Side-chain edits in a minibinder against a ubiquitin-related modifier

The target is the ubiquitin-related modifier 1 homolog from Heterotrichida.

Target sequence: MIQVFVDFSGGLEDLFGRQKELQLNIEEMSLRQLVFHLKDKHLQMKPELFVTGDGLRPGIIVLVNDTDWELIGKDLYQVQGQDRISFISTLHGG

Starting binder sequence: QNKKRAIEKLERFVDRILEIIERFDDDGDGDDDEIVDRLFRIFERRFRRYAKDFDPEESRKIKKKKRKLKKRYKEFRRKKQ

Folding the sequences together gives this model.
Amino acid sequence: MIQVFVDFSGGLEDLFGRQKELQLNIEEMSLRQLVFHLKDKHLQMKPELFVTGDGLRPGIIVLVNDTDWELIGKDLYQVQGQDRISFISTLHGG
Amino acid sequence: QNKKRAIEKLERFVDRILEIIERFDDDGDGDDDEIVDRLFRIFERRFRRYAKDFDPEESRKIKKKKRKLKKRYKEFRRKKQ
Repeated sequence: MIQVFVDFSGGLEDLFGRQKELQLNIEEMSLRQLVFHLKDKHLQMKPELFVTGDGLRPGIIVLVNDTDWELIGKDLYQVQGQDRISFISTLHGG
Repeated sequence: QNKKRAIEKLERFVDRILEIIERFDDDGDGDDDEIVDRLFRIFERRFRRYAKDFDPEESRKIKKKKRKLKKRYKEFRRKKQ
């Protein structure tokens, strides 16, 4: 089990019950697996605004410790203990 | 050509930040300025990391985008004061 911190902004927090930050204890997994973990276990509404059939909805910015995920392997990045993963969009609360 | 791909990824990151600024510019949400500030800071840190390796011709487009982003960011900050 590893501990990670996930935060949401730009309206995504509304999809997660207005939780701006989650502290998770999870098994070792990739960012892709984390996205689907969040969808399956924490997402409360409108899943099409977070995931598509092939992964995270395009247009959402993902940062790992303030590093754009495109620079560290995107959905293949292996999440590390104490990582802070941020999801940022322009949904604005609904 | 890993450097070229890194520059292209940075160019796309700038475009994404500009889109976010444009979307937030019309709204009154106070959290928007923290998001834009954070993204701009991340861009500047990333740009400095790669700038040491840029040759002048490869870097013309990203430097132009950086100036555009900096101008729009300053306008955004002024409007939100």

Nothing here is measured experimentally; both structures and binding effects are computational predictions.

The first mutant is R23N+F24Y, in the binder's first helix. R23 rests on target T90 and hydrogen-bonds to its backbone, while F24 lies against target H92. For binding to the target, the pair is predicted to be beneficial, and this mutant becomes the incumbent, the best design so far and the basis for further edits. N23 still touches target T90, and Y24 hydrogen-bonds to the backbone of target S89. The added hydroxyl may anchor the ring, though neither edit is tested alone.

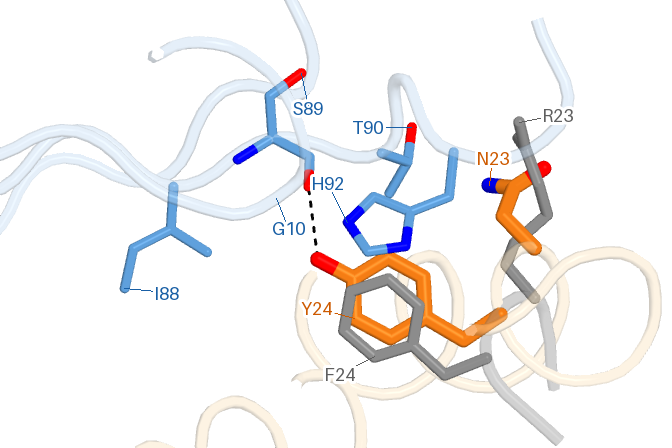
R23N+F24Y near target S89, T90 and H92, with old side chains gray, new ones orange and target residues blue. Each close-up shows one of several predicted models, with close polar atoms joined by dashes; the text counts only contacts that most of the models share.

R38Y replaces a second-helix arginine that forms a salt bridge with target D66 and a hydrogen bond with target S86. Binding-wise, the mutant is predicted to be impaired, so R38 stays. No reliable binding geometry emerges. The lost positive charge is a likely cause, since tyrosine cannot form that salt bridge.

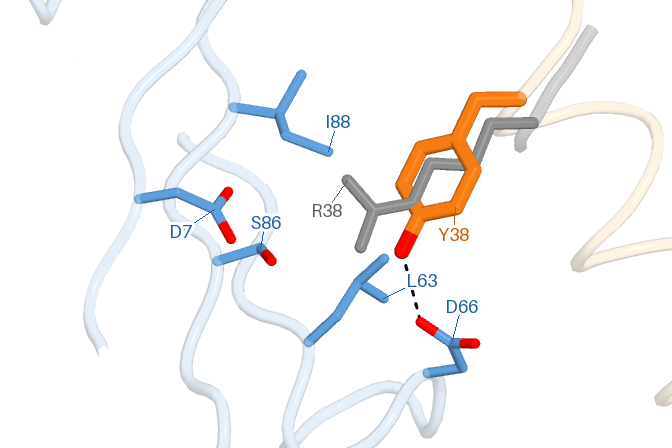
R38Y beside target D7, D66 and S86.

In I20T+Y24D+I42P, the outgoing I20 touches target I61 and T90, Y24 bonds to target S89, and I42, in the second helix, meets target L63 and D66. The combination is computed to be very harmful to binding and is dropped. Its placement is uncertain. Proline may disrupt the helix, and the other edits remove nonpolar surface.

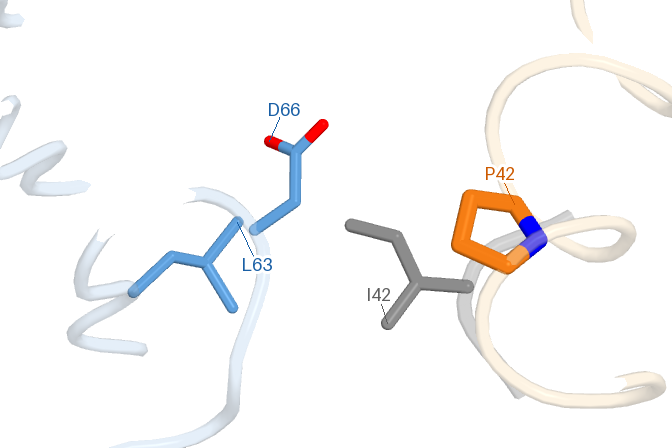
I42P laid onto the incumbent's pose, near target L63 and D66.

Next comes F13W+D27E+R46H. First-helix F13 sits against target I61, L63 and D68, loop residue D27 grazes target H92, and second-helix R46 hydrogen-bonds to target T67 and touches L71. For predicted binding, the set is detrimental, and the incumbent stands. W13 loses target I61, E27 has no stable partner, and H46 makes only glancing contacts. Histidine may be too short to replace arginine, and tryptophan may fit less neatly.

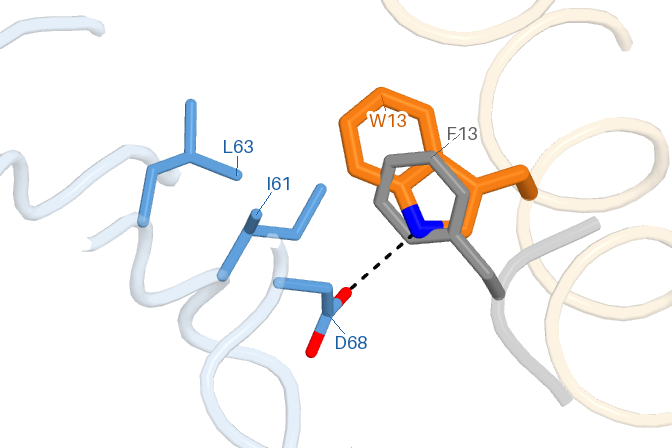
F13W among target I61, L63 and D68.

Y24F+D32A+R45Q changes Y24, bonded to target S89, and two second-helix residues: D32, hydrogen-bonded to target H92, and R45, which brushes target D66. Modelled binding is impaired, and the edits are discarded. The bound arrangement is unresolved, but F24 and A32 both lack hydrogen-bonding side chains, a plausible cost.

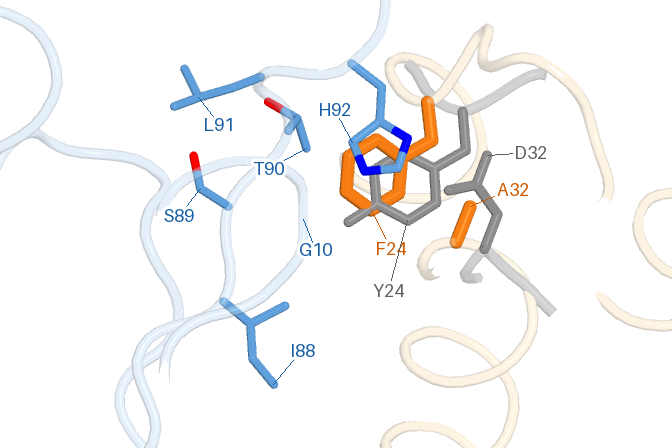
Y24F and D32A overlaid on the incumbent's pose, near target S89 and H92.

G30P alters a glycine early in the second helix that has no lasting target contact. The edit is predicted to benefit binding and is kept. P30 has no lasting contact either, so the interface does not explain the gain. Proline may steady the start of the helix by restricting the backbone.

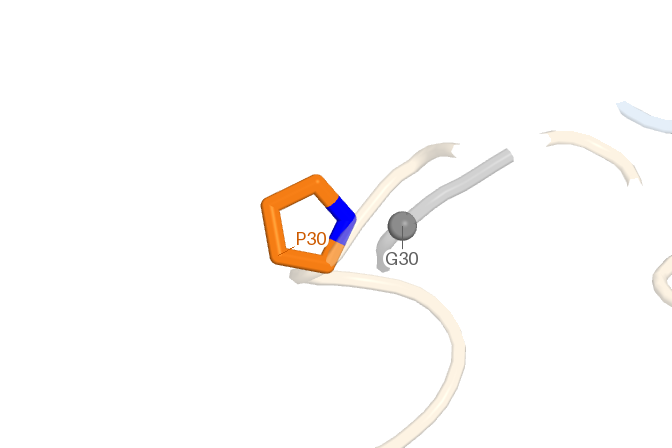
G30P, with no target residue close enough to draw.

In E19I+I20V+Y50R, first-helix E19 skims target T90, I20 lies on target I61 and T90, and second-helix Y50 just reaches target L71. For binding, the trio is computed to be beneficial, giving a new incumbent. I19 still only skims target T90, V20 retains only that threonine, and R50 has no steady partner. Elsewhere, Y24 adds a hydrogen bond to the backbone of target G10, and binder L39 meets target I88. The smaller valine may let its neighbours settle closer.

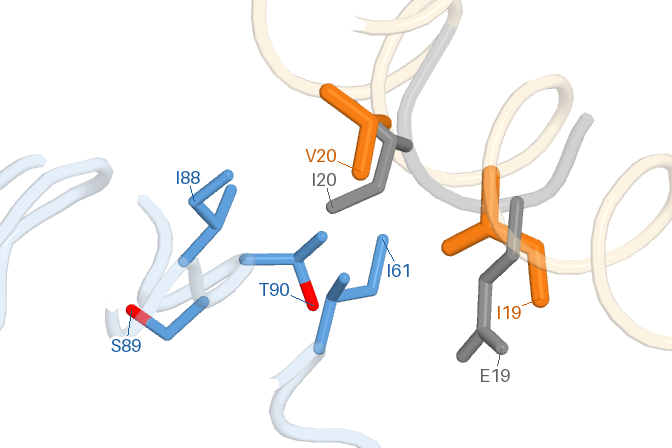
I20V and E19I near target I61, I88 and T90.

D31G+R38K edits two second-helix charges: D31 pairs with target K20, and R38 engages target D66 and S86. Binding-wise, the mutant is predicted to be impaired, and it is set aside. K38 preserves the salt bridge but loses the hydrogen bond to target S86, while G31 gives up target K20. Either loss could matter.

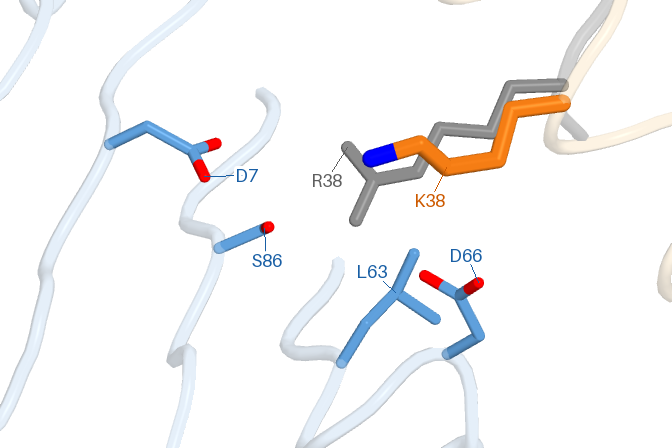
R38K beside target D7, D66 and S86.

R16Y+I19W lies in the first helix, where R16 touches target I61 and pairs with target E70, and I19 grazes target T90. The pair is expected to be very harmful to binding and is not kept. With no dependable model of the complex, crowding by two large rings is only a guess.

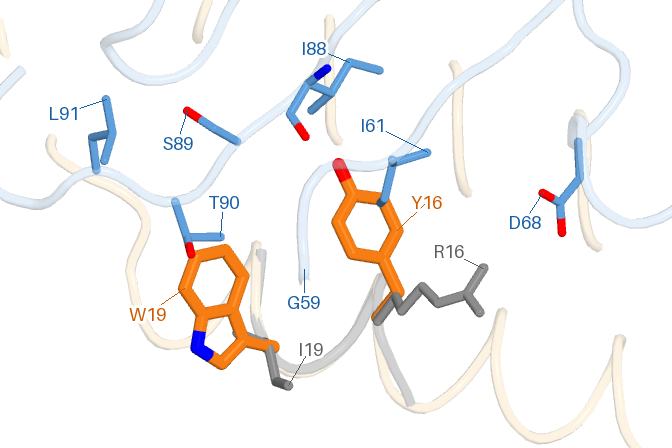
R16Y+I19W laid onto the incumbent's pose, near target I61 and T90.

In F13L+R16Q+I42V, F13 contacts target L63 and D68, R16 contacts target I61 and E70, and I42 contacts target L63 and D66. For predicted binding, the set is strongly detrimental, and the incumbent remains. L13 scarcely reaches target D68, Q16 keeps only target I61, and V42 only target L63. Shrinking three side chains together probably loosens the packing.

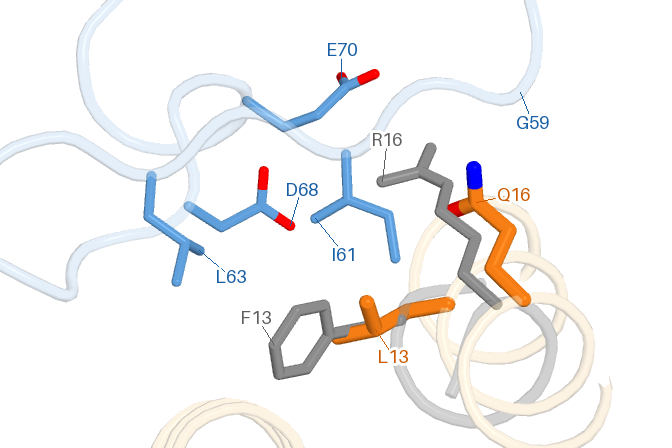
R16Q and F13L near target I61, L63, D68 and E70.

V20Q+N23Y+I42N replaces V20 and N23, both on target T90, and I42, on target L63 and D66. Computed binding is severely impaired, so the mutant is rejected. It has no trustworthy placement. Putting amides where nonpolar groups packed may be costly, as may the bulk of Y23.

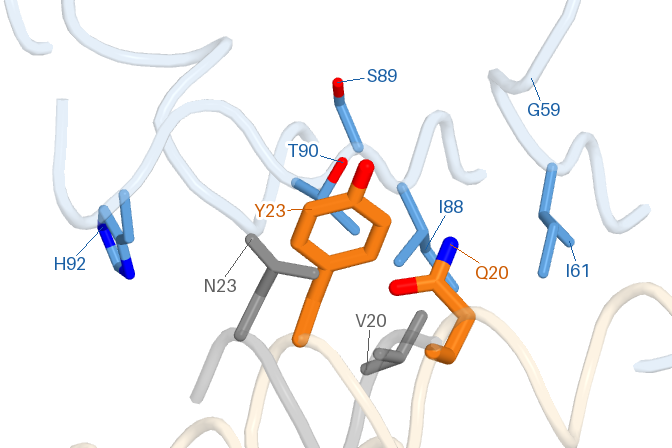
N23Y and V20Q near target I61, T90 and H92.

R12S+F13N changes first-helix neighbours: R12 forms a salt bridge with target E70, and F13 covers target L63 and D68. The pair is predicted to harm binding greatly and is dropped. New contacts cannot be assigned with confidence, but small polar residues presumably replace neither the charge nor the ring.

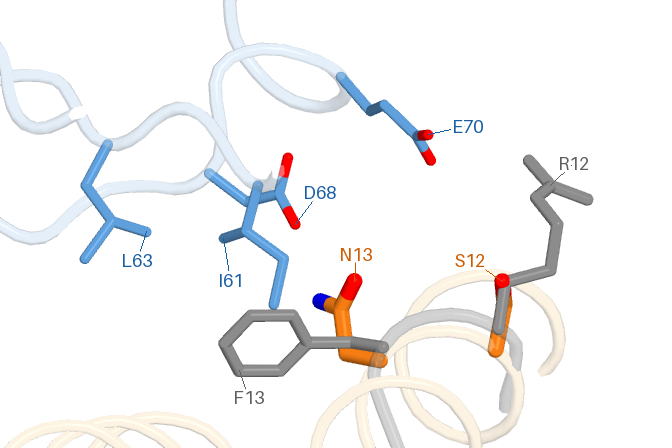
R12S+F13N near target L63, D68 and E70.

In R16Q+I35T, R16 engages target I61 and E70, while second-helix I35 lies against target S9 and I88. For binding to the target, the pair is modelled as beneficial and joins the incumbent. Q16 keeps only target I61, and T35 only target I88. However, N23 trades packing on target T90 for a hydrogen bond to its backbone, and target H92 gains packing from Y24 and a hydrogen bond from D32. These gains may outweigh the losses, which include F13's contact with target D68. R16Q alone therefore seems unlikely to explain the outcome of F13L+R16Q+I42V.

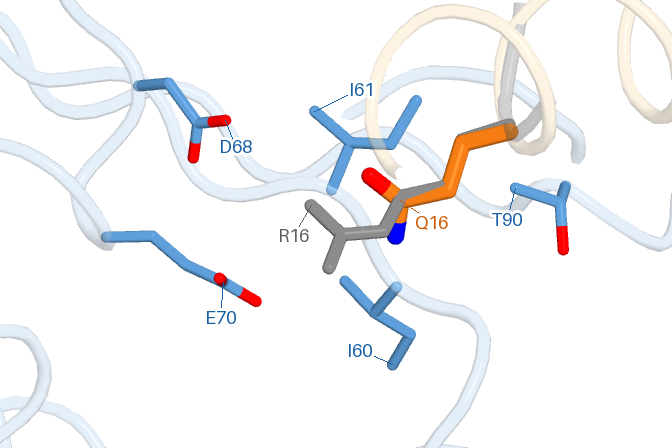
R16Q beside target I61 and E70.

K9R+Y24F+L39F spans two helices. K9 touches target E70 and bonds to its backbone, Y24 bonds to target G10 and S89, and L39 rests on target I61 and I88. Binding-wise, the mutant is predicted to be greatly impaired, and the incumbent holds. No convincing complex emerges. The missing hydroxyl is again a suspect, alongside crowding by F39.

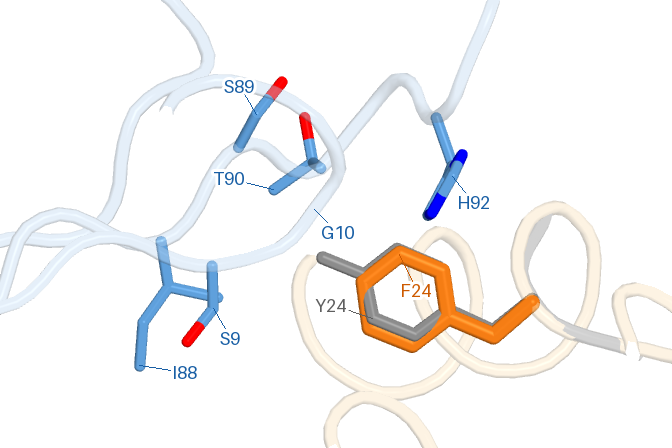
Y24F overlaid on the incumbent's pose, near target G10, S89 and H92.

I19V+Y24H+L39M edits the same Y24 and L39, plus I19, which now rests on target T90. The set is computed to be very harmful to binding and is discarded. The binder shifts: H24 bonds to target H92 in place of the two backbone sites, M39 loses target I61, and V19 only brushes target T90. R12 also loses its salt bridge, though K9 gains one, and D31 approaches the like-charged target E13. Losing the tyrosine anchor may permit this slide.

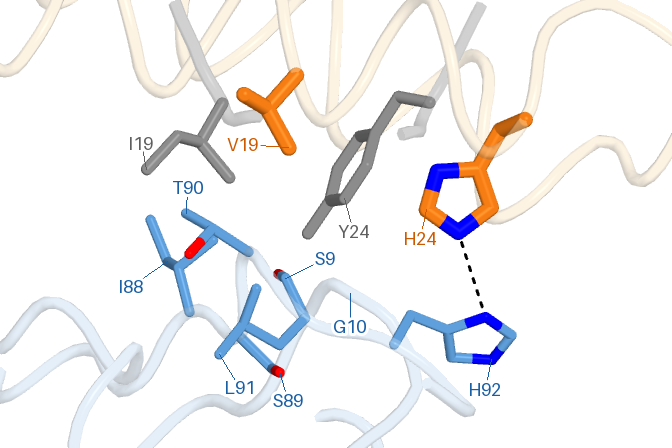
Y24H and I19V near target G10, S89, T90 and H92.

A6L+K66Y changes residues in the binder's first and third helices, neither in steady contact with the target. For predicted binding, the pair is beneficial and is carried forward. L6 lightly touches target L71, binder Y66 finds no stable partner, and F13 regains packing against target L63 and D68. The first helix may sit better, but the direct contacts explain little.

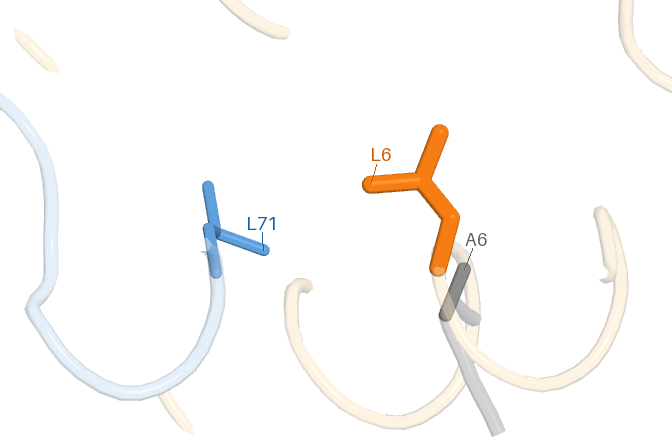
A6L beside target L71.

Q1M+N2S+E8R alters the binder's opening loop and first helix, at positions without lasting target contacts. Modelled binding is improved, and the mutant becomes the incumbent. M1 settles against target L71 and K9 gains a salt bridge with target E70, while S2 and R8 remain unengaged. Covering the nonpolar leucine and pairing the charges may both help.

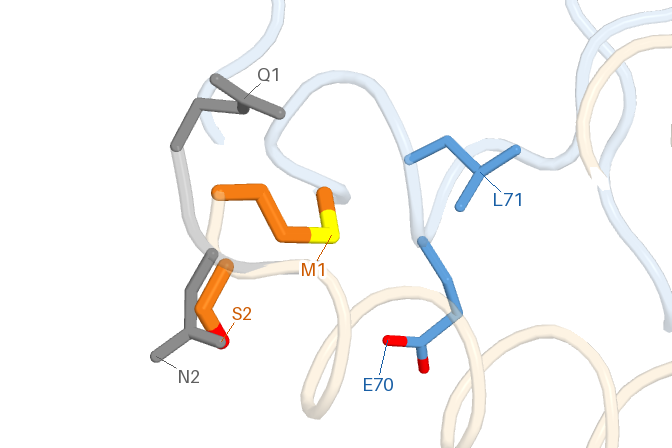
Q1M and N2S near target E70 and L71.

In Q16Y+N23S, Q16 touches target I61 and N23 hydrogen-bonds to the backbone of target T90. The pair is predicted to be harmful to binding and is not kept. Y16 still meets target I61, but S23 touches target T90 without the hydrogen bond, and I19 loses its packing there. A looser hold on that loop may outweigh I42's renewed contact with target L63.

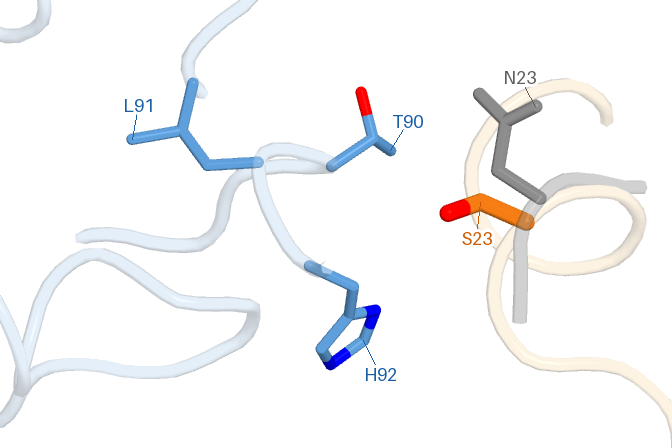
N23S beside target T90, L91 and H92.

The best design overall is the incumbent reached with Q1M+N2S+E8R. It is predicted to bind far better than the start, with a confidently modelled interface.

Final binder sequence: MSKKRLIRKLERFVDQILIVIENYDDDGDPDDDETVDRLFRIFERRFRRRAKDFDPEESRKIKKKYRKLKKRYKEFRRKKQ

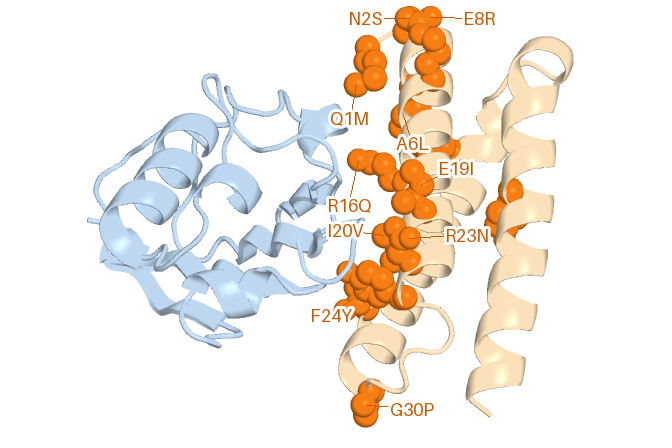
The final complex, with the target pale blue, the binder pale orange and side chains that differ from the start as orange spheres.

The predictions favor a nonpolar centre with polar anchors around it, although most edits come in groups, so individual roles are inferred. In the centre, binder F13, L39 and I42 cover the region around target I61, L63 and I88, flanked by Q16 and T35. Along the target loop containing T90 and H92, the favored binder has aliphatic I19 and V20 and hydrogen-bonding N23 and D32. Y24 supplies a ring for packing and a hydroxyl for the backbone of target G10 and S89, and every mutant that replaces it fares worse.

Around this centre, the predictions favor complementary charges: binder R38 for target D7 and D66, binder K9 and R12 for target E70, and binder D31 for target K20. Long side chains at binder M1 and R46 cover target L71, and proline helps at binder position 30, near the start of its helix. The predictions argue against replacing R38 or the F13 ring, placing aromatic rings at binder position 16, swapping L39 for phenylalanine or methionine, and putting proline or a smaller or polar residue at binder position 42.